The binder covered a largely helical surface of 50S ribosomal protein L29 from Aquificaceae: two helical stretches and the loop between them, where hydrophobic side chains lay among arginines and lysines. The binder was a nanobody (VHH). Every structure here was computed, and every verdict on binding is a prediction drawn from a modelled interface, not a measurement.

Target sequence: MIDKSELGEEVLREIAGVGGSYGVKIELCLQELERLRRAIAYLRSRILRSRKFPAFSIRLCVRLRKRFYQVRERAREQRRYLIIYREALGLVKHTEVFEIYNIESYDPV

Starting nanobody: QLQLVESGGGLVQAGGSMRLSCAASRNVDFPFMGWHRQAPGKQRELVAKIITSATNYADSVKGRFTISRDNTKNTVYLQMNSLKVEDTAVYYCAAVLSDDEGFYWGQGTQVTVSS

In silico complex, binder last:
Amino acid sequence: MIDKSELGEEVLREIAGVGGSYGVKIELCLQELERLRRAIAYLRSRILRSRKFPAFSIRLCVRLRKRFYQVRERAREQRRYLIIYREALGLVKHTEVFEIYNIESYDPV
Amino acid sequence: QLQLVESGGGLVQAGGSMRLSCAASRNVDFPFMGWHRQAPGKQRELVAKIITSATNYADSVKGRFTISRDNTKNTVYLQMNSLKVEDTAVYYCAAVLSDDEGFYWGQGTQVTVSS
Repeated sequence: MIDKSELGEEVLREIAGVGGSYGVKIELCLQELERLRRAIAYLRSRILRSRKFPAFSIRLCVRLRKRFYQVRERAREQRRYLIIYREALGLVKHTEVFEIYNIESYDPV
Repeated sequence: QLQLVESGGGLVQAGGSMRLSCAASRNVDFPFMGWHRQAPGKQRELVAKIITSATNYADSVKGRFTISRDNTKNTVYLQMNSLKVEDTAVYYCAAVLSDDEGFYWGQGTQVTVSS
């Protein structure tokens, strides 16, 4: 008989830490955040160097920043679901989830 | 709906200081703001802008003017020091808001620098 207390906690933690469909959804969000961050940084740099106040470029930058915050919130939602799933499996420590999925480090500047 | 209201203009002697304010009529986030001015017979020109946390200035005002913002009051300021007669103009604020992507202009405030 396998020692369920030891193997179960490590297996459940590993499964919950990697997290089936929730982990994949979080990672896809983080990839989109990185693409948006680069686009926003490019536009912001162009706007700053302009001698004018370029309305079209500024509006686009605002739209991309709004999308950025929406995607970041979606990532946090999926991380909350991952934590709920892990708790339903009996895991109560979630440090690795926040370290692996450090959504808070993403900022559109 | 949304209105930008400039204030703080008036008459000042050369070498003096003045602070312009631009207040939004509702509590909104406006990460992109600019101050423009138009002197008699001249085209409207950008004086200063604030783009999220970064600022940029026209060469003619660098070192003398400072743009800043107070998000708790939905207000942007233009601190103008070492004023010159050439700074005489109507000053306008412009903003792009994060919530509706609208581009808004204020009505303008007159700044007159006398020698």

Residues are numbered sequentially along each chain, not by an antibody scheme. At the start, the nanobody's CDR2 lay along the target from Arg44 to Phe53, CDR1 faced Ile58 to Arg65, and CDR3 spanned Phe53 to Lys66, while framework residues met the target's loop. Each step was made on, and compared with, the parent sequence, meaning the best design up to that point.

## Step 1: M33V

Under M33V, predicted affinity for the target went up, and the mutation was kept. Met33 in CDR1 had only grazed target Phe53, and valine did the same, although binder Thr52 now packed against target Arg44. The direct contacts do not explain the gain; perhaps the β-branched valine steadied the base of CDR1.

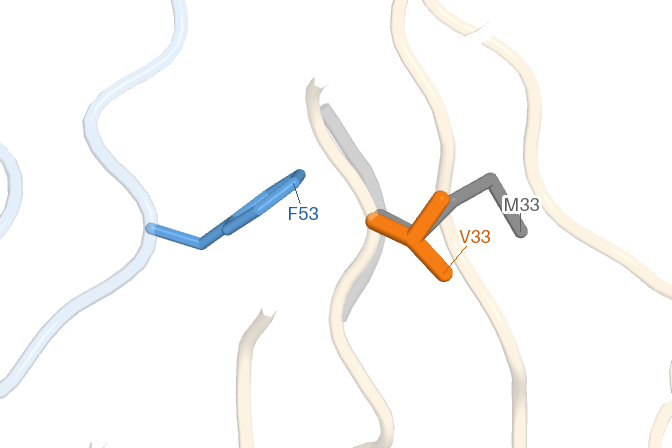
M33V beside target Phe53, with the old side chain in gray, the new one in orange and the target in blue. Here and below, any dashes link polar atoms that lie close in one sampled model; only those that persist from model to model count as bonds in the text.

## Step 2: F32R

Carrying F32R, the binder was severely impaired in predicted binding relative to the parent sequence. Phe32 in CDR1 had rested on target Ile58, Cys61, Val62 and Arg65, whereas the arginine variant could not be placed reliably. A positive charge was probably ill suited to a hydrophobic patch bordered by arginines.

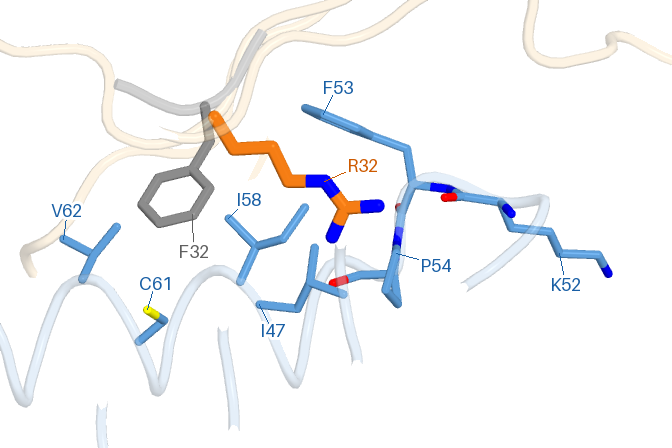
F32R laid onto the earlier design's pose, near target Ile47, Phe53, Ile58, Cys61 and Val62.

## Step 3: K49W+A54E

For predicted binding, K49W+A54E was highly detrimental. In CDR2, Lys49 had hydrogen-bonded to the backbone of target Ile47, Leu48, Ser50 and Lys52, and Ala54 had touched target Leu48. The variant had no dependable binding mode. An indole cannot serve several carbonyls as an ammonium group can, which may be the reason, though the glutamate could share the blame.

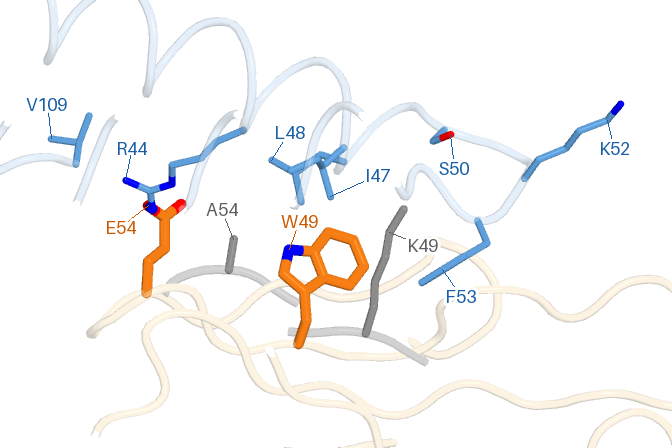
K49W+A54E with target residues including Arg44, Ile47, Leu48, Ser50 and Lys52.

## Step 4: T52D+G102D

Under T52D+G102D, computed affinity rose, and both mutations entered the parent sequence. In CDR2, Thr52 had hydrogen-bonded to target Arg44; Asp52 formed salt bridges with both Arg44 and Arg65. Position 102 in CDR3 made no lasting contact before or after. The bridges plausibly outweighed the hydrogen bonds lost by binder Ser53 and Asp99, but neither mutation was tested alone.

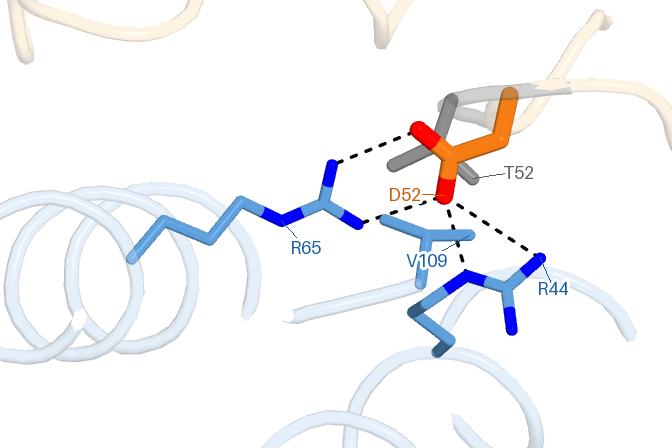
T52D with target Arg44, Arg65 and Val109.

## Step 5: I51V+T55W

Carrying I51V+T55W, the binder was improved in predicted binding, and both CDR2 mutations were carried forward. Ile51 had packed against target Ile47 and Leu48; the smaller valine retained both and added Arg44. Trp55, like the threonine before it, only brushed target Leu48. A neater fit at position 51 is one reading, though the tryptophan may also have contributed.

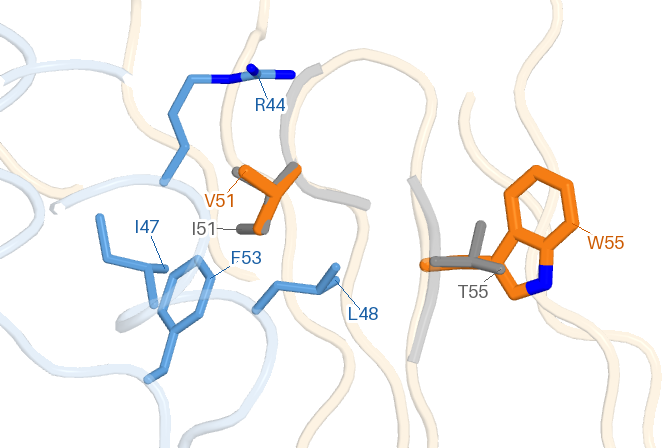
I51V+T55W with target Arg44, Ile47, Leu48 and Phe53.

## Step 6: D52N+F103D

For modelled binding, D52N+F103D was strongly detrimental. Neutral Asn52 stayed against target Arg44 but lost both salt bridges. Phe103 in CDR3 had covered target Phe53, Ala55, Ile58 and Arg59, and aspartate traded all of that packing for a salt bridge to Arg59. The new ion pair apparently could not repay the combined losses.

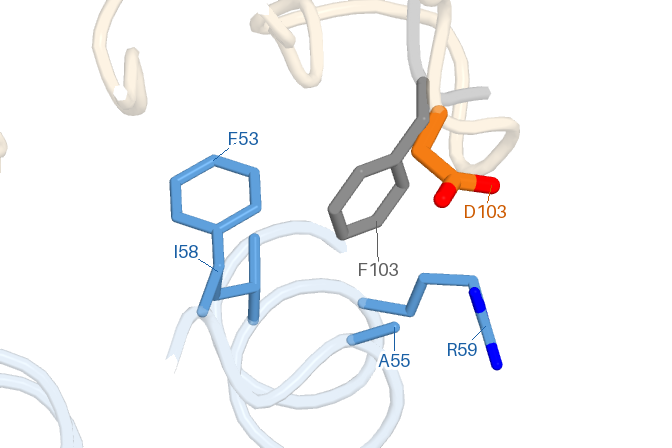
F103D with target Phe53, Ala55, Ile58 and Arg59.

## Step 7: G34Y+D52F

Under G34Y+D52F, predicted affinity fell steeply. Tyr34 in CDR1 reached target Phe53 and Ile58, where glycine had hardly made contact. Phe52 spread over target Arg44, Cys61, Arg65 and Val109, without the salt bridges. Meanwhile binder Phe32 lost target Phe53 and Arg65, suggesting that the added rings disturbed existing packing.

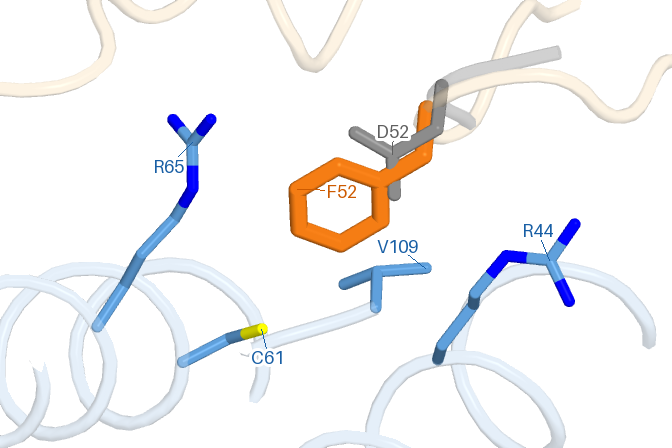
D52F with target Arg44, Cys61, Arg65 and Val109.

## Step 8: F103Y

Carrying F103Y, the binder was impaired in predicted binding. The ring still lay on target Phe53, Ala55 and Ile58 but left Arg59, and the tyrosine added hydrogen bonds to the backbone of Phe53 and Ala55. Burying a hydroxyl means stripping away its water, and those bonds may not have covered the cost.

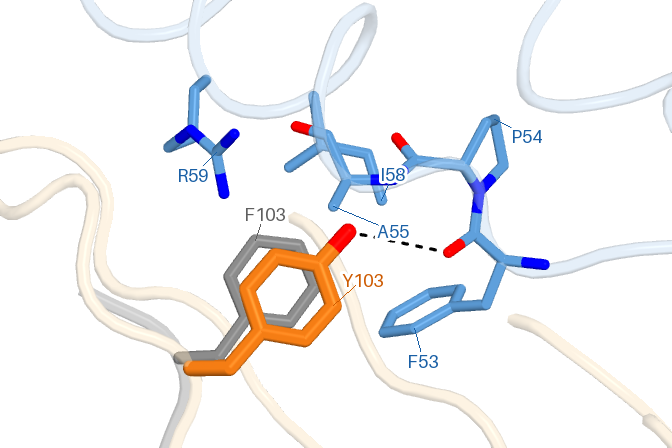
F103Y with target Phe53, Pro54, Ala55, Ile58 and Arg59.

## Step 9: A54Q+W55F

For predicted binding, A54Q+W55F was about neutral, and the parent sequence stayed as it was. Gln54 leaned on target Leu48 as alanine had, and Phe55 skimmed that residue as lightly as tryptophan. These CDR2 positions seemed to lie at the rim, with room for different side chains.

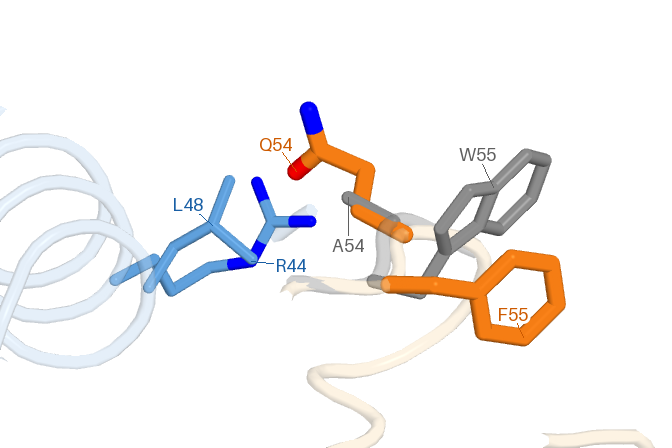
A54Q+W55F with target Arg44 and Leu48.

## Step 10: V51F+D99M

Under V51F+D99M, expected affinity dropped sharply. Phe51 kept valine's contacts and extended to target Cys61, while Met99 in CDR3 settled against target Lys66, which aspartate had scarcely reached. Binder Phe32, however, lost target Cys61, Val62 and Arg65. The larger ring at position 51 may have crowded it out, although removing Asp99's charge could also have mattered.

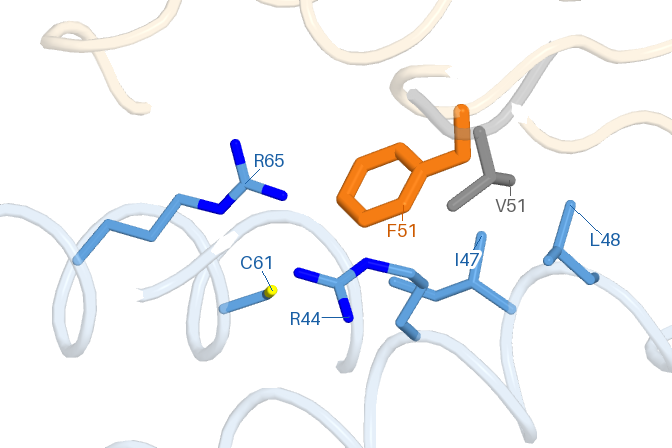
V51F with target Arg44, Ile47, Leu48, Cys61 and Arg65.

## Step 11: N56F+S98V

Carrying N56F+S98V, the binder was greatly impaired in computed binding. Asn56 in CDR2 had hydrogen-bonded to the backbone of target Leu48; phenylalanine lay against target Arg51 instead. Binder Lys49 also lost its bond to Leu48, and binder Glu101 lost some packing. Position 98 in CDR3 remained marginal, so the disrupted backbone bonding is the more visible, if unproven, explanation.

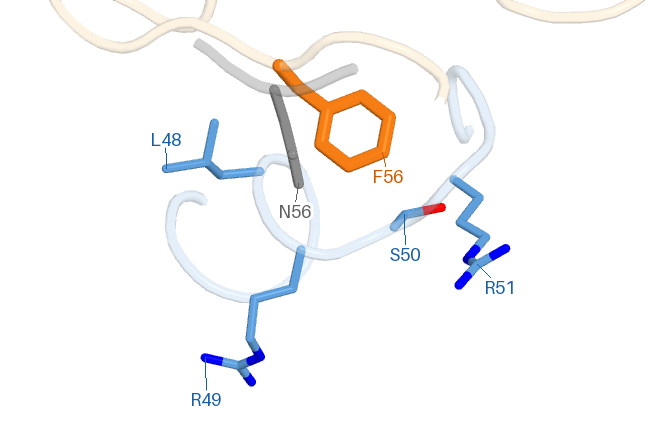
N56F with target Leu48, Arg49, Ser50 and Arg51.

## Step 12: F32L+F103V

For predicted binding, F32L+F103V was very detrimental. Leu32 held target Ile47, Phe53 and Ile58 but no longer reached Cys61, Val62 or Arg65. Val103 kept only target Phe53, and binder Lys49 lost part of its hold on the loop. Both replacements were hydrophobic, so what went missing was probably the reach and flat face of the rings.

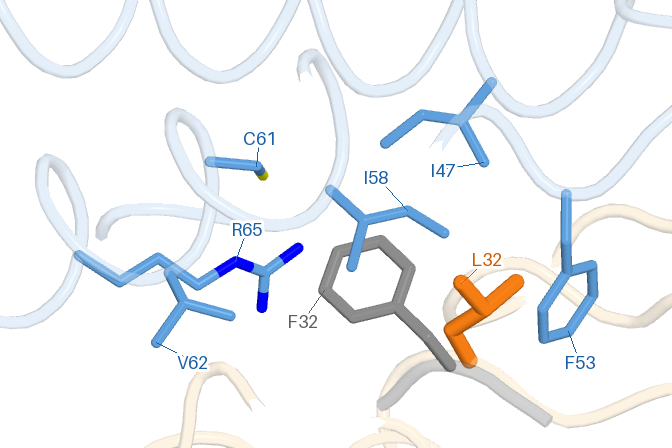
F32L with target Ile47, Phe53, Ile58, Cys61, Val62 and Arg65.

## Step 13: V51W+F103E

Under V51W+F103E, predicted affinity went far down. No trustworthy complex emerged, leaving only the old contacts to reason from. Tryptophan was probably too large for valine's place against target Arg44, Ile47 and Leu48, and glutamate would have brought a charge to the nonpolar patch around target Phe53 and Ile58.

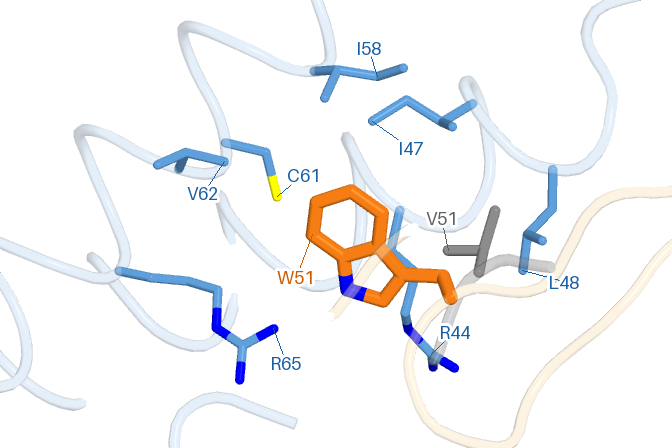
V51W with target residues including Arg44, Ile47, Leu48 and Cys61.

## Step 14: D52S+F103I

Carrying D52S+F103I, the binder was predicted to bind much more weakly than the parent sequence. Ser52 made only glancing contact with the target arginines that aspartate had bridged, and Ile103 retained just target Ala55 from the ring's footprint. Binder Phe32 also slipped off target Arg65. Lost charge pairing and lost packing may both have counted.

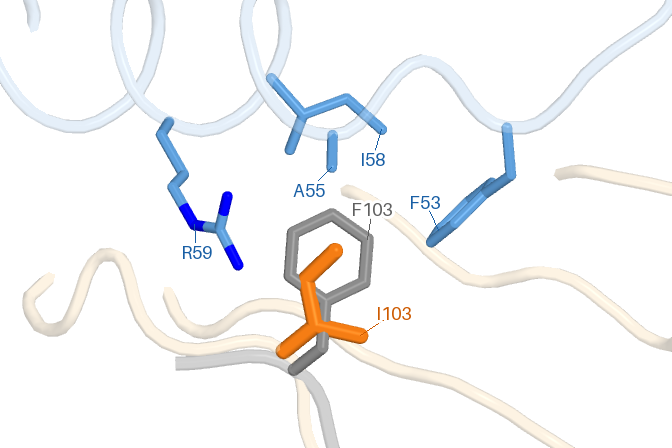
F103I with target Phe53, Ala55, Ile58 and Arg59.

## Step 15: V51T+L97V

For modelled binding, V51T+L97V was detrimental. Thr51 kept target Arg44 and Leu48 but lost Ile47, while position 97 in CDR3 barely met target Val62 in either form. Binder Phe32 and Leu46 came away from target Phe53, although new contacts formed around target Arg65. Exchanging a methyl for a hydroxyl at position 51 plausibly spoiled a hydrophobic contact.

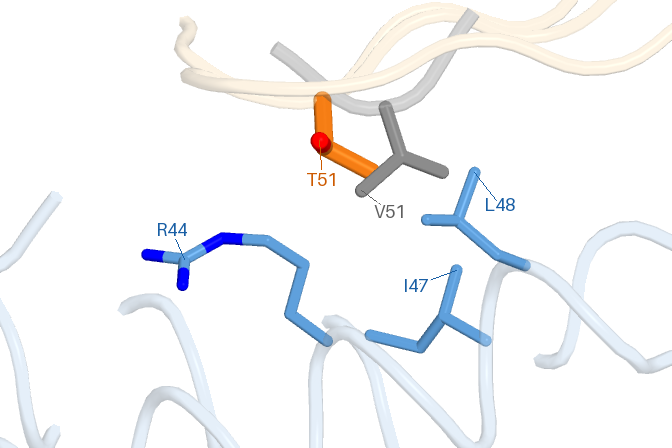
V51T with target Arg44, Ile47 and Leu48.

## Step 16: D52G+D100P

Under D52G+D100P, computed affinity fell a long way. Gly52 had no side chain to pair with target Arg44 and Arg65, and Pro100 in CDR3 gave up aspartate's faint contact with target Val62. Binder Phe32 and Glu101 each lost some packing too. Besides removing two negative charges near a basic surface, the mutations may have altered the loop shapes.

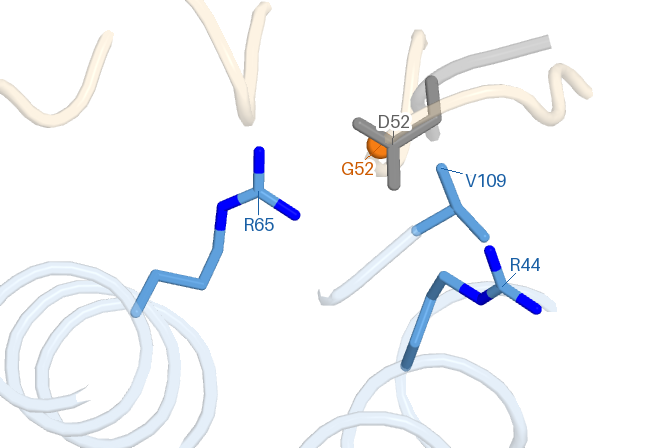
D52G with target Arg44, Arg65 and Val109.

## Step 17: D52E+E101Q

Carrying D52E+E101Q, the binder was heavily impaired in predicted binding. Glu52 preserved both salt bridges, but binder Phe32 lost target Ile47 and Arg65. In CDR3, Gln101 kept its backbone hydrogen bond to target Arg59 while losing glutamate's salt bridge and packing with Arg63. The missing charge, the extra length at position 52, or both could be responsible.

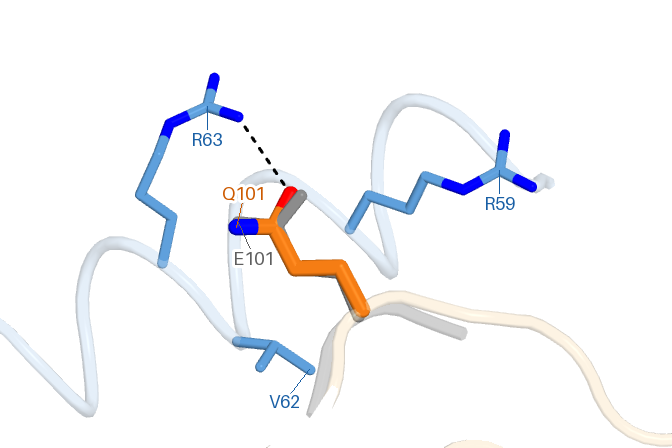
E101Q with target Arg59, Val62 and Arg63.

## Step 18: D52L+W55T

For predicted binding, D52L+W55T was detrimental. Leu52 lay against target Arg44 and Arg65 without pairing with their charges, and position 55, back to threonine, still only grazed target Leu48. Binder Ser53 regained its hydrogen bond to target Arg44, while binder Phe32 and Leu46 lost contacts. Nonpolar packing may have substituted only partly for the salt bridges.

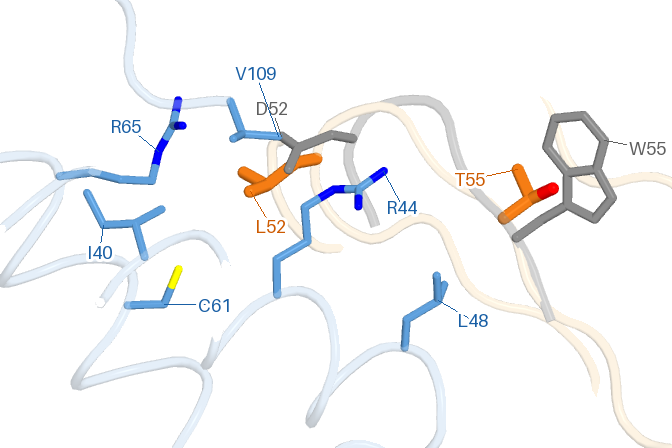
D52L+W55T with target residues including Arg44, Leu48 and Arg65.

## Step 19: P31W+K49W

Under P31W+K49W, expected affinity went down sharply. Of lysine's hydrogen bonds to the target backbone, Trp49 kept only the one to Ile47. In CDR1, Pro31 had hardly touched the target, whereas Trp31 covered its Ile47, Ile58, Cys61, Val62 and Arg65, and binder Phe32 lost the last three. The new ring seemed largely to displace its neighbour while the polar network thinned.

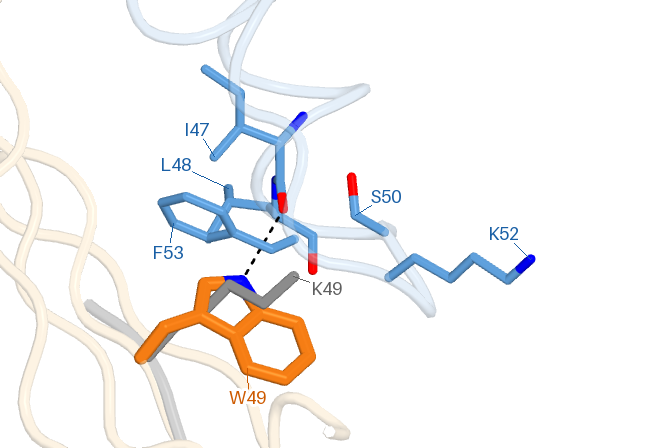
K49W with target Ile47, Leu48, Ser50, Lys52 and Phe53.

## The resulting design

The best design overall was the parent sequence established in step 5, which carried M33V+I51V+T52D+T55W+G102D. It had a confidently modelled interface and was predicted to bind far better than the start.

Final sequence: QLQLVESGGGLVQAGGSMRLSCAASRNVDFPFVGWHRQAPGKQRELVAKIVDSAWNYADSVKGRFTISRDNTKNTVYLQMNSLKVEDTAVYYCAAVLSDDEDFYWGQGTQVTVSS

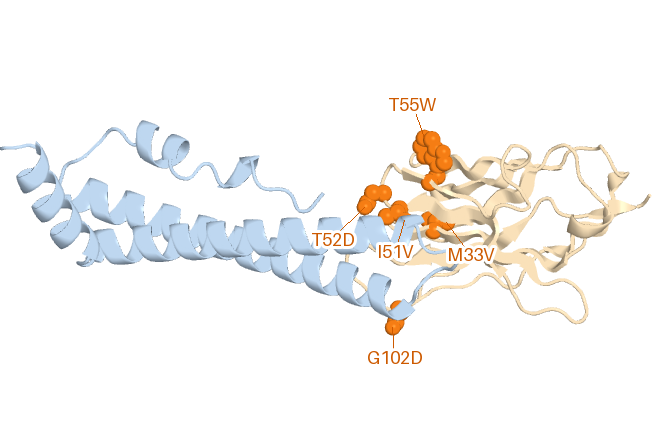
The whole final complex, with the target in pale blue, the binder in pale orange and the side chains that differ from the start as orange spheres.

The predictions favored a hydrophobic centre built on binder Phe32 and Phe103, both against target Phe53 and Ile58. Every replacement of either ring fared worse, even tyrosine at 103, although most came with a second mutation. Beside them, binder position 51 was best served by a small nonpolar side chain, with valine in the best design and aromatic or polar residues only in poorer ones. Valine was also preferred to methionine at binder position 33, for reasons the contacts left unclear.

Around that centre, the models favored closely matched polar groups on the binder: Lys49 and Asn56 bonding to the target backbone around Leu48, Asp52 bridging target Arg44 and Arg65, and Glu101 pairing with target Arg63. These preferences are inferred from paired mutations, as is the apparent tolerance of binder positions 54 and 55. The changes to avoid, by these predictions, were removing those polar partners, shrinking or charging the two phenylalanines, and adding bulk at binder positions 31, 34, 51 or 52, where new contacts repeatedly came with losses for Phe32.